# Reading a nanobody's interface with ferrous iron transport protein A

We began with a 124-residue nanobody that laid its CDR2 and CDR3 loops against the strands of its target, ferrous iron transport protein A from Bifidobacterium.

Target sequence: MALPRQIPSGARVVVRVIEGVDPADGRTKFRDFVGHVLAWDGRTLELSRDAAANGSRPQQRVSIDADTIATLKPVPERPRVRP

Starting binder: EVQLVESGGGLVKPGGSLRLSCAASGFTFSDYDMAWFRQAPGKEREFVSAIFRLGTTEYADSVKGRFTISRDNAKNSLYLQMNSLRAEDTAVYYCAAANKKIIPEWTPSEMHYWGQGTLVTVSS

Folding the sequences together gives this model.
């Protein structure tokens, strides 16, 4: 039971997701998602995934099942709006 | 045993509105992310809108501000309110469902179940 029962809406997190096992070497494959929590009910995380810093991928909404989450950690908010 | 049955399609003039419905059975509706796709003659099926099981929504750029997706888990139903319709919205509209563990993209291959479609024709 590694995941919190509640996560505040709007919290910024990094979520490491298990994507499967590499058939060539048997090692677990991971993918990281950074973004703001839209909803969490203990089974499903709905996340507003940050756009890629280099502009290659826009912000997107994703659904992640809790049973695929290896780690979930808070991360700092981005700097405040510049003048 | 899974069924998705669309209704509400029809002929409408440009600028008009239609409300599509999709009645679901044979699965636990609240455990599925739901979507609308459409396919115009001679074209590939394309994403229109989606609503995740906790209520987060997504829209294709071509329909943002004109279409509104919603769901009613008590009625096992998915809806699409289509306003300001244009000729290019003419297509067969499909209800689709998925319970994949991660859904970062909305492509036809990601969907587990499909309805048979309802035709929407927007014509003068």
């Amino acid at each position: 039971m590694a995941l919190p029962r509640q996560i505040p809406s709007g919290a910024r997190v990094v979520v490491r997701v298990i994507e499967g096992v590499d058939p060539a070497d048997g090692r677990t494959k991971f993918r990281d998602f950074v973004g703001h929590v839209l909803a969490w009910d203990g089974r499903t995380l709905e996340l507003s995934r940050d756009a890629a810093a280099n502009g290659s991928r826009p912000q997107q909404r994703v659904s992640i099942d809790a049973d695929t989450i290896a780690t979930l950690k808070p991360v700092p908010e981005r700097p405040r709006v510049r003048p | 045993e899974v069924q998705l049955v669309e209704s509400g399609g029809g002929l409408v003039k440009p600028g008009g509105s239609l409300r599509l419905s999709c009645a679901a059975s044979g699965f636990t509706f609240s455990d599925y992310d739901m979507a609308w796709f459409r396919q115009a003659p001679g074209k590939e099926r394309e994403f229109v809108s989606a609503i995740f099981r906790l209520g987060t929504t997504e829209y294709a750029d071509s329909v943002k501000g004109r279409f509104t997706i919603s769901r009613d888990n008590a009625k096992n139903s998915l809806y699409l309110q289509m306003n300001s319709l244009r000729a290019e919205d003419t297509a067969v509209y499909y209800c689709a469902a998925a319970n994949k563990k991660i859904i970062p993209e909305w492509t036809p291959s990601e969907m587990h179940y499909w309805g048979q479609g309802t035709l929407v024709t927007v014509s003068s």

Residues are numbered sequentially along each chain, not by an antibody scheme. In CDR2, binder Phe52, Arg53, Leu54 and Thr56 gathered around target Glu46, while Thr57 and Glu58 met target Arg61. In CDR3, Lys101 formed a salt bridge with target Asp67, and Ile102 rested on target Val17 and Phe33. CDR1 added a salt bridge from Asp31 to target Arg43.

All structures were computed, and each mutation's effect was inferred from the predicted interface rather than measured. Each step modified the best design so far, called the template.

## Step 1: R53Q and E58R

Predicted affinity with R53Q and E58R fell far below the template's. Binder Arg53 had formed a salt bridge with target Asp65, and binder Glu58 had lain against target Arg61. The variant could not be placed reliably. Removing a charge pair while putting two arginines together may have been the cause.

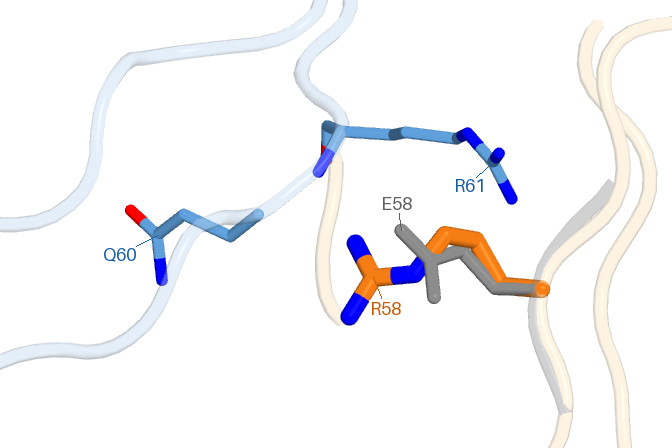
E58R, laid onto the earlier pose, is shown with the old side chain gray, the new one orange, and target Gln60 and Arg61 blue. Only one of the repeated predictions is pictured each time, with dashes for its possible hydrogen bonds; the text follows the consensus of the predictions, so the two can differ.

## Step 2: F52L and R53N

F52L and R53N were predicted to make a looser binder than the template. Binder Phe52 had covered target Glu46, Arg61, Val62 and Ser63, with its neighbor Arg53 reaching target Asp65. No dependable pose emerged, so we could only suspect that the smaller side chains sacrificed packing, charge pairing or both.

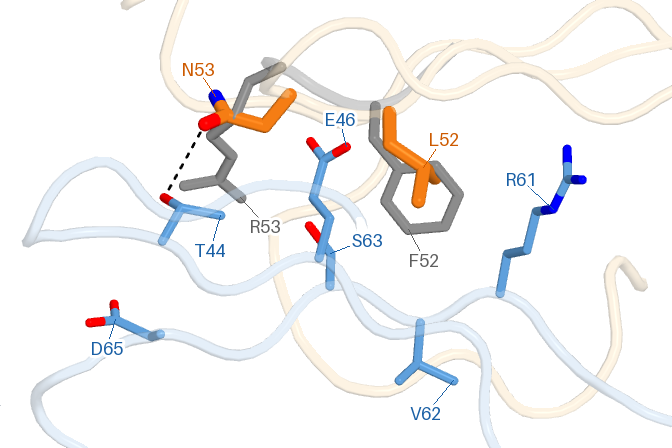
F52L and R53N are shown with target Thr44, Glu46, Arg61, Val62, Ser63 and Asp65.

## Step 3: D33L and E58Y

D33L with E58Y was modelled as highly detrimental to binding. Binder Asp33, in CDR1, had sat near the like charge of target Glu46, and binder Glu58 against target Arg61. Removing a repulsion might have helped, so the old contacts did not explain the loss, and the new ones were uncertain.

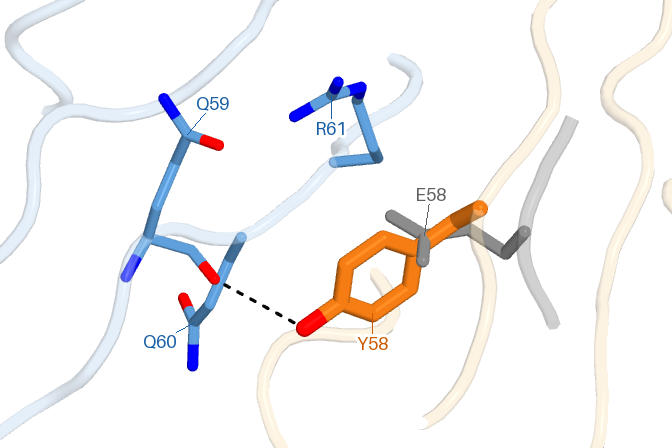
E58Y is shown beside target Gln59, Gln60 and Arg61.

## Step 4: F52I and G55L

In predicted binding, the F52I and G55L variant fell well short of the template. Binder Phe52 had spread across the target's strands, while Gly55 only grazed target Glu46. No convincing pose remained. A branched isoleucine may have fitted poorly, or leucine may have crowded a loop that needed a small residue.

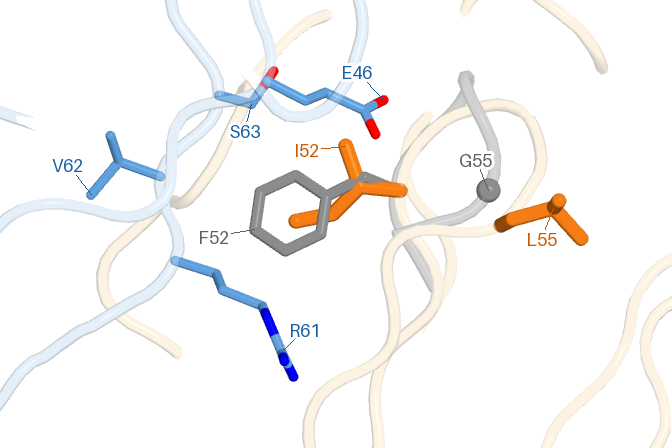
F52I and G55L are laid onto the earlier pose near target Glu46, Arg61, Val62 and Ser63.

## Step 5: L54W and I103F

The modelled interface after L54W and I103F was plausibly much less stable. Binder Leu54 had nestled among target Ala39, Trp40, Asp41, Thr44 and Glu46, while Ile103 in CDR3 skimmed target Arg61 through Ser63. Either aromatic replacement could have been too bulky, though there was no trustworthy pose to check.

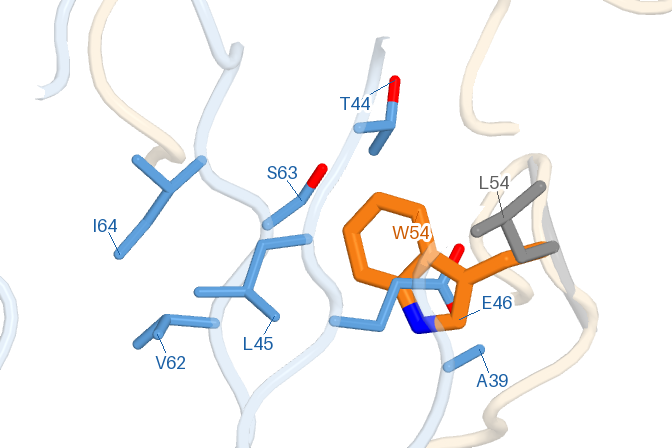
L54W is laid onto the earlier pose among target residues including Ala39, Thr44 and Glu46.

## Step 6: E58Y and P104Y

Against the template, E58Y with P104Y gave stronger predicted binding. Binder Tyr58 leaned on target Arg61, as glutamate had. In CDR3, Pro104 had hardly reached the target, whereas Tyr104 packed against target Arg31, Phe33 and Val62.

An aromatic ring suits both nonpolar neighbors and arginine's flat charged group. That new packing may have outweighed the loss of binder Arg53's salt bridge to target Asp65. Both mutations entered the template.

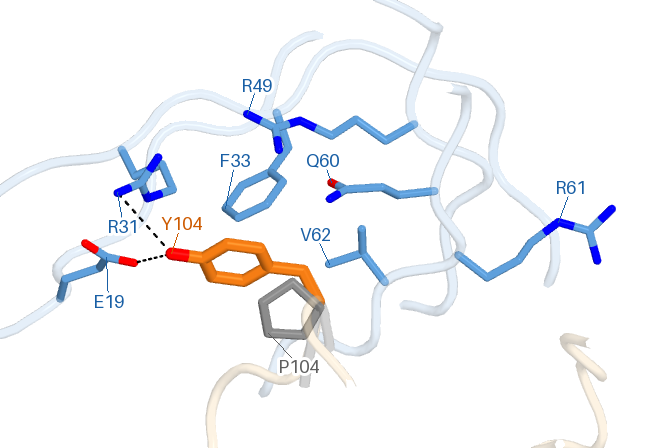
P104Y is shown among target residues including Arg31, Phe33 and Val62.

## Step 7: F52W and K101Y

F52W and K101Y brought a steep decline in predicted affinity. Binder Lys101 had formed salt bridges with target Asp65 and Asp67 in this template, which neutral tyrosine could not replace. Tryptophan may also have overfilled binder Phe52's place by target Val62. The variant had no reliable pose.

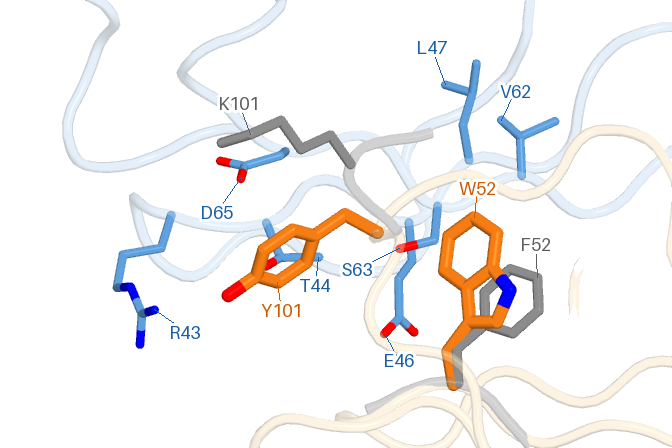
K101Y and F52W are laid onto the earlier pose near target residues including Glu46, Val62 and Asp65.

## Step 8: F52N and Y104F

F52N and Y104F made the modelled binder much looser than the template. Small, polar asparagine replaced the binder ring lying over target Arg61 through Ser63. Phenylalanine kept a ring at binder position 104, previously beside target Arg31 and Phe33, but lacked the hydroxyl. With the placement unresolved, either loss could have mattered.

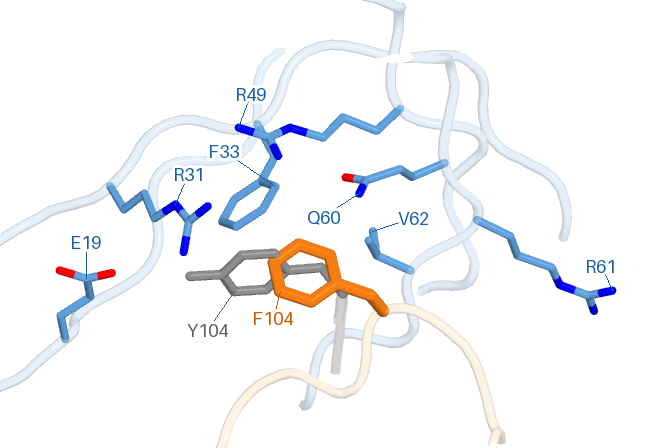
Y104F is shown with target residues including Glu19, Arg31, Phe33 and Val62.

## Step 9: T56I and Y104L

T56I with Y104L was predicted to harm binding severely. Binder Thr56 had hydrogen-bonded to target Glu46 and touched target Leu38 and Arg61. Isoleucine has no hydroxyl to offer that carboxylate, and leucine removed the binder's ring beside target Phe33. Both were possible causes, but no clear pose emerged.

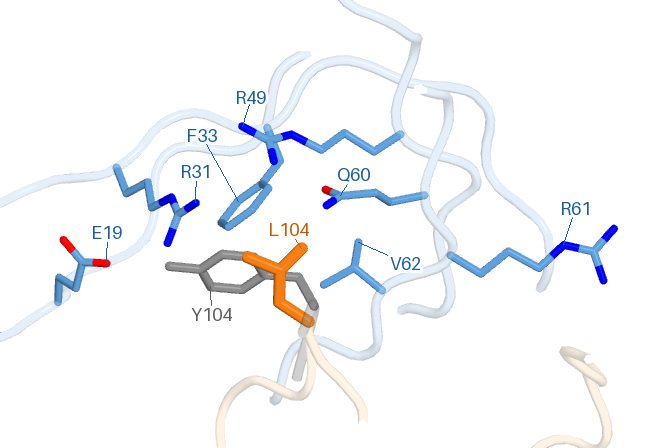
Y104L is shown with target residues including Arg31, Phe33 and Val62.

## Step 10: T57Q and Y58E

The T57Q and Y58E variant outperformed the template in predicted binding. Binder Gln57 kept threonine's backbone hydrogen bond to target Arg61, and the restored Glu58 now formed a salt bridge with that arginine. Charge pairing was a reasonable explanation, although glutamine's share could not be separated. Both mutations were carried forward, so Tyr58 had proved dispensable.

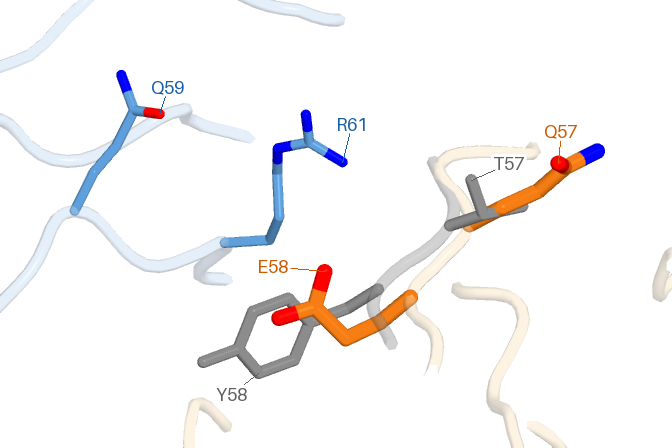
Y58E and T57Q are shown beside target Gln59 and Arg61.

## Step 11: L54F and I102L

After L54F and I102L, the computed interface appeared far less stable. Binder Leu54 had occupied the patch around target Trp40, and binder Ile102 had touched target Val17. Both replacements were hydrophobic, yet the variant found no secure placement, suggesting that shape mattered at one or both sites.

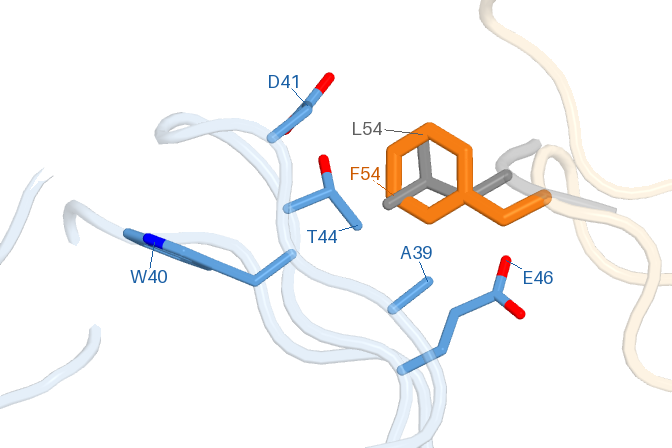
L54F is shown with target Ala39, Trp40, Asp41, Thr44 and Glu46.

## Step 12: K101G and Y104I

Compared with the template, K101G and Y104I gave weaker predicted binding. Binder Lys101 had packed against target Asp65 and Thr68, sharing a backbone hydrogen bond with the aspartate. Glycine made only glancing contact, perhaps because it loosened the loop.

Binder Ile104 still met target Phe33 and Val62 but lost tyrosine's contact with target Gln60. A gained contact between binder Ile102 and target Phe33 apparently did not compensate.

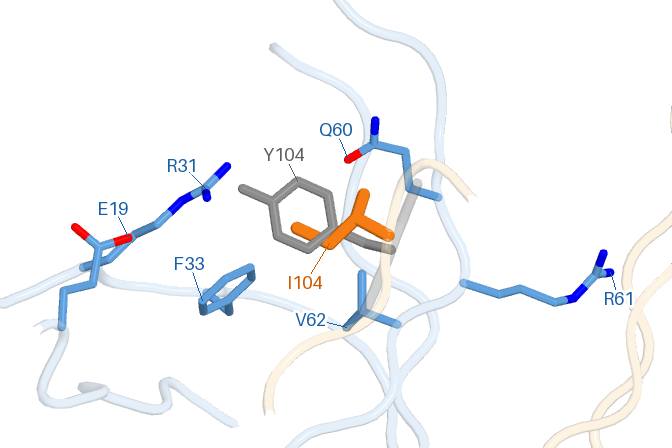
Y104I is shown with target residues including Phe33, Gln60 and Val62.

## Step 13: L54R and T56H

Expected affinity dropped sharply with L54R and T56H. Binder Leu54 and Thr56 had both held target Glu46. Arginine could in principle pair with that acid, and histidine can donate a hydrogen bond, but the variant could not be positioned with confidence. The compact originals may simply have fitted better.

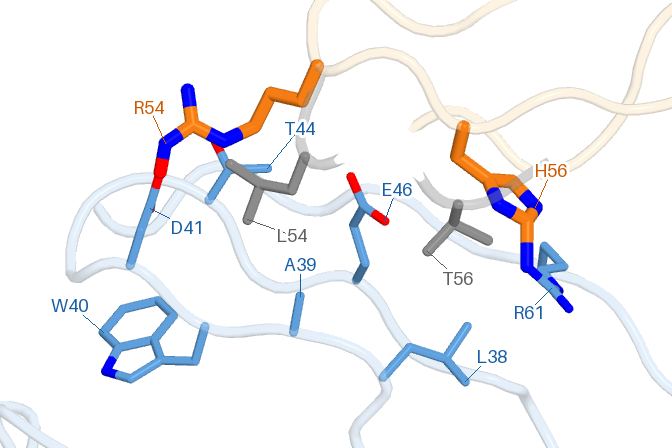
L54R and T56H are shown with target residues including Leu38, Asp41, Glu46 and Arg61.

## Step 14: T56Y and E58Y

T56Y and E58Y were predicted to loosen the binder greatly. Tyrosine would move binder Thr56's hydroxyl far from where it had met target Glu46, and could not reproduce binder Glu58's salt bridge with target Arg61. Without a dependable pose, both explanations remained inferences.

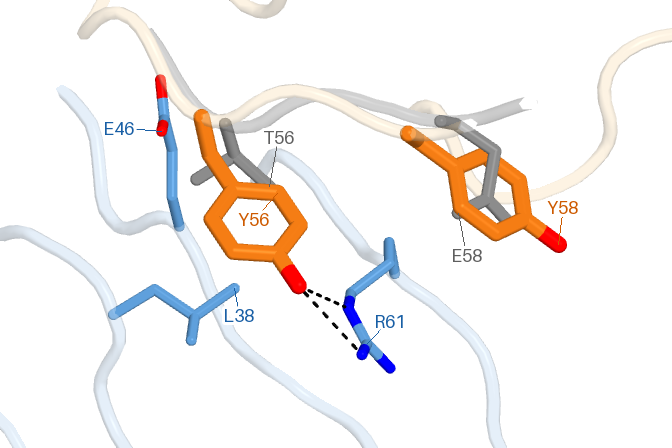
T56Y and E58Y are shown with target Leu38, Glu46 and Arg61.

## Step 15: F52H and I103V

F52H with I103V was computed to be detrimental relative to the template. Binder His52 gained a hydrogen bond to target Ser63 but lost phenylalanine's packing against target Arg61. Binder Val103 preserved isoleucine's backbone bond to the same serine.

Binder Asp33 also bonded to that serine, and binder Ile102 reached target Phe33. The added contacts may not have repaid the loss of hydrophobic surface.

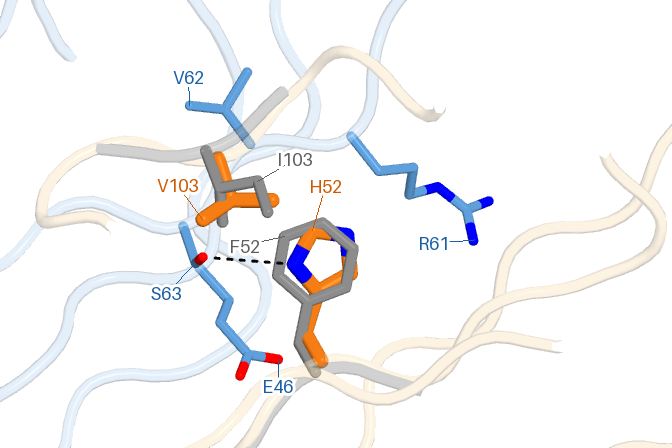
F52H and I103V are shown with target Glu46, Arg61, Val62 and Ser63.

## Step 16: D33A and E105R

The D33A and E105R variant surpassed the template in modelled binding. Alanine removed the binder's negative charge near target Glu46 and made no lasting contact itself. Position 105, in CDR3, had no steady target contact before or after.

Nearby, binder Glu58 gained a hydrogen bond to target Arg61's backbone. Binder Arg53 gained one to target Thr44, though it also approached the like charge of target Arg43. Relieved repulsion at position 33 was plausible, but Arg105 could have helped indirectly. Both mutations joined the template.

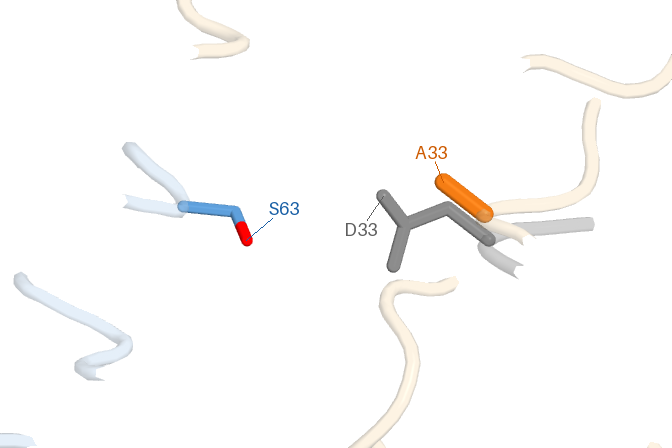
D33A is shown beside target Ser63.

## Step 17: F52L and G55A

The predicted interface after F52L and G55A was about as stable as before. Binder Leu52 kept contact with target Glu46, Arg61 and Ser63, though not Val62. Binder Ala55, like glycine, only brushed target Glu46. An aromatic ring at position 52 therefore seemed unnecessary in this background. The template stayed unchanged.

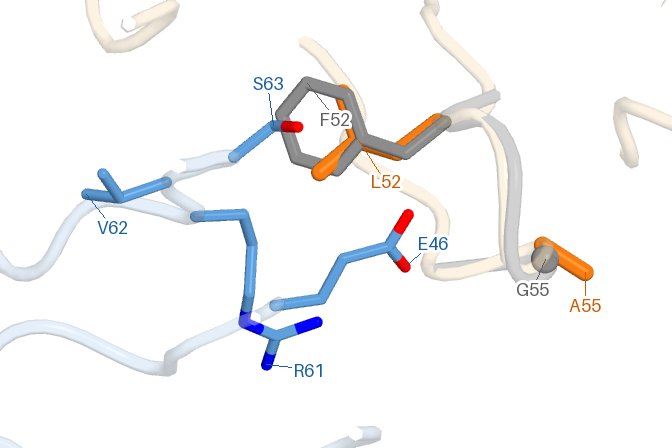
F52L and G55A are shown with target Glu46, Arg61, Val62 and Ser63.

## The final design and what the predictions favored

The best design came from step 16 and differed from the start by D33A, T57Q, P104Y and E105R. Its predicted binding was far better, and its interface was confidently modelled.

Final binder: EVQLVESGGGLVKPGGSLRLSCAASGFTFSDYAMAWFRQAPGKEREFVSAIFRLGTQEYADSVKGRFTISRDNAKNSLYLQMNSLRAEDTAVYYCAAANKKIIYRWTPSEMHYWGQGTLVTVSS

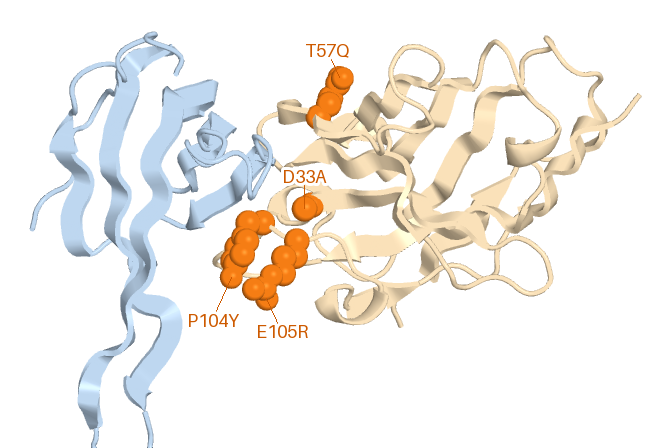
The final complex is shown with the target pale blue, the binder pale orange, and side chains that differ from the start as orange spheres.

So what did this target want? Mutations came in pairs, leaving individual preferences tentative. Around target Glu46, the predictions favored a closely fitted CDR2: phenylalanine at 52 (with leucine tolerated in the final background), arginine at 53, leucine at 54, a small residue at 55 and threonine's hydroxyl at 56. Target Arg61 was best met by binder Gln57 and Glu58.

In CDR3, they favored Lys101 beside target Asp65 and Asp67, hydrophobic Ile102 on target Val17 and Phe33, and Ile103's backbone paired with target Ser63. Binder Tyr104 covered target Arg31, Phe33 and Val62 and hydrogen-bonded to that arginine. In CDR1, the favored design kept Asp31 paired with target Arg43 and had a small, neutral residue at 33.

The predictions disfavored variants that enlarged binder positions 54 to 56, put tryptophan, isoleucine or a polar residue at 52, removed the positive charge at 53 or 101, or replaced Tyr104.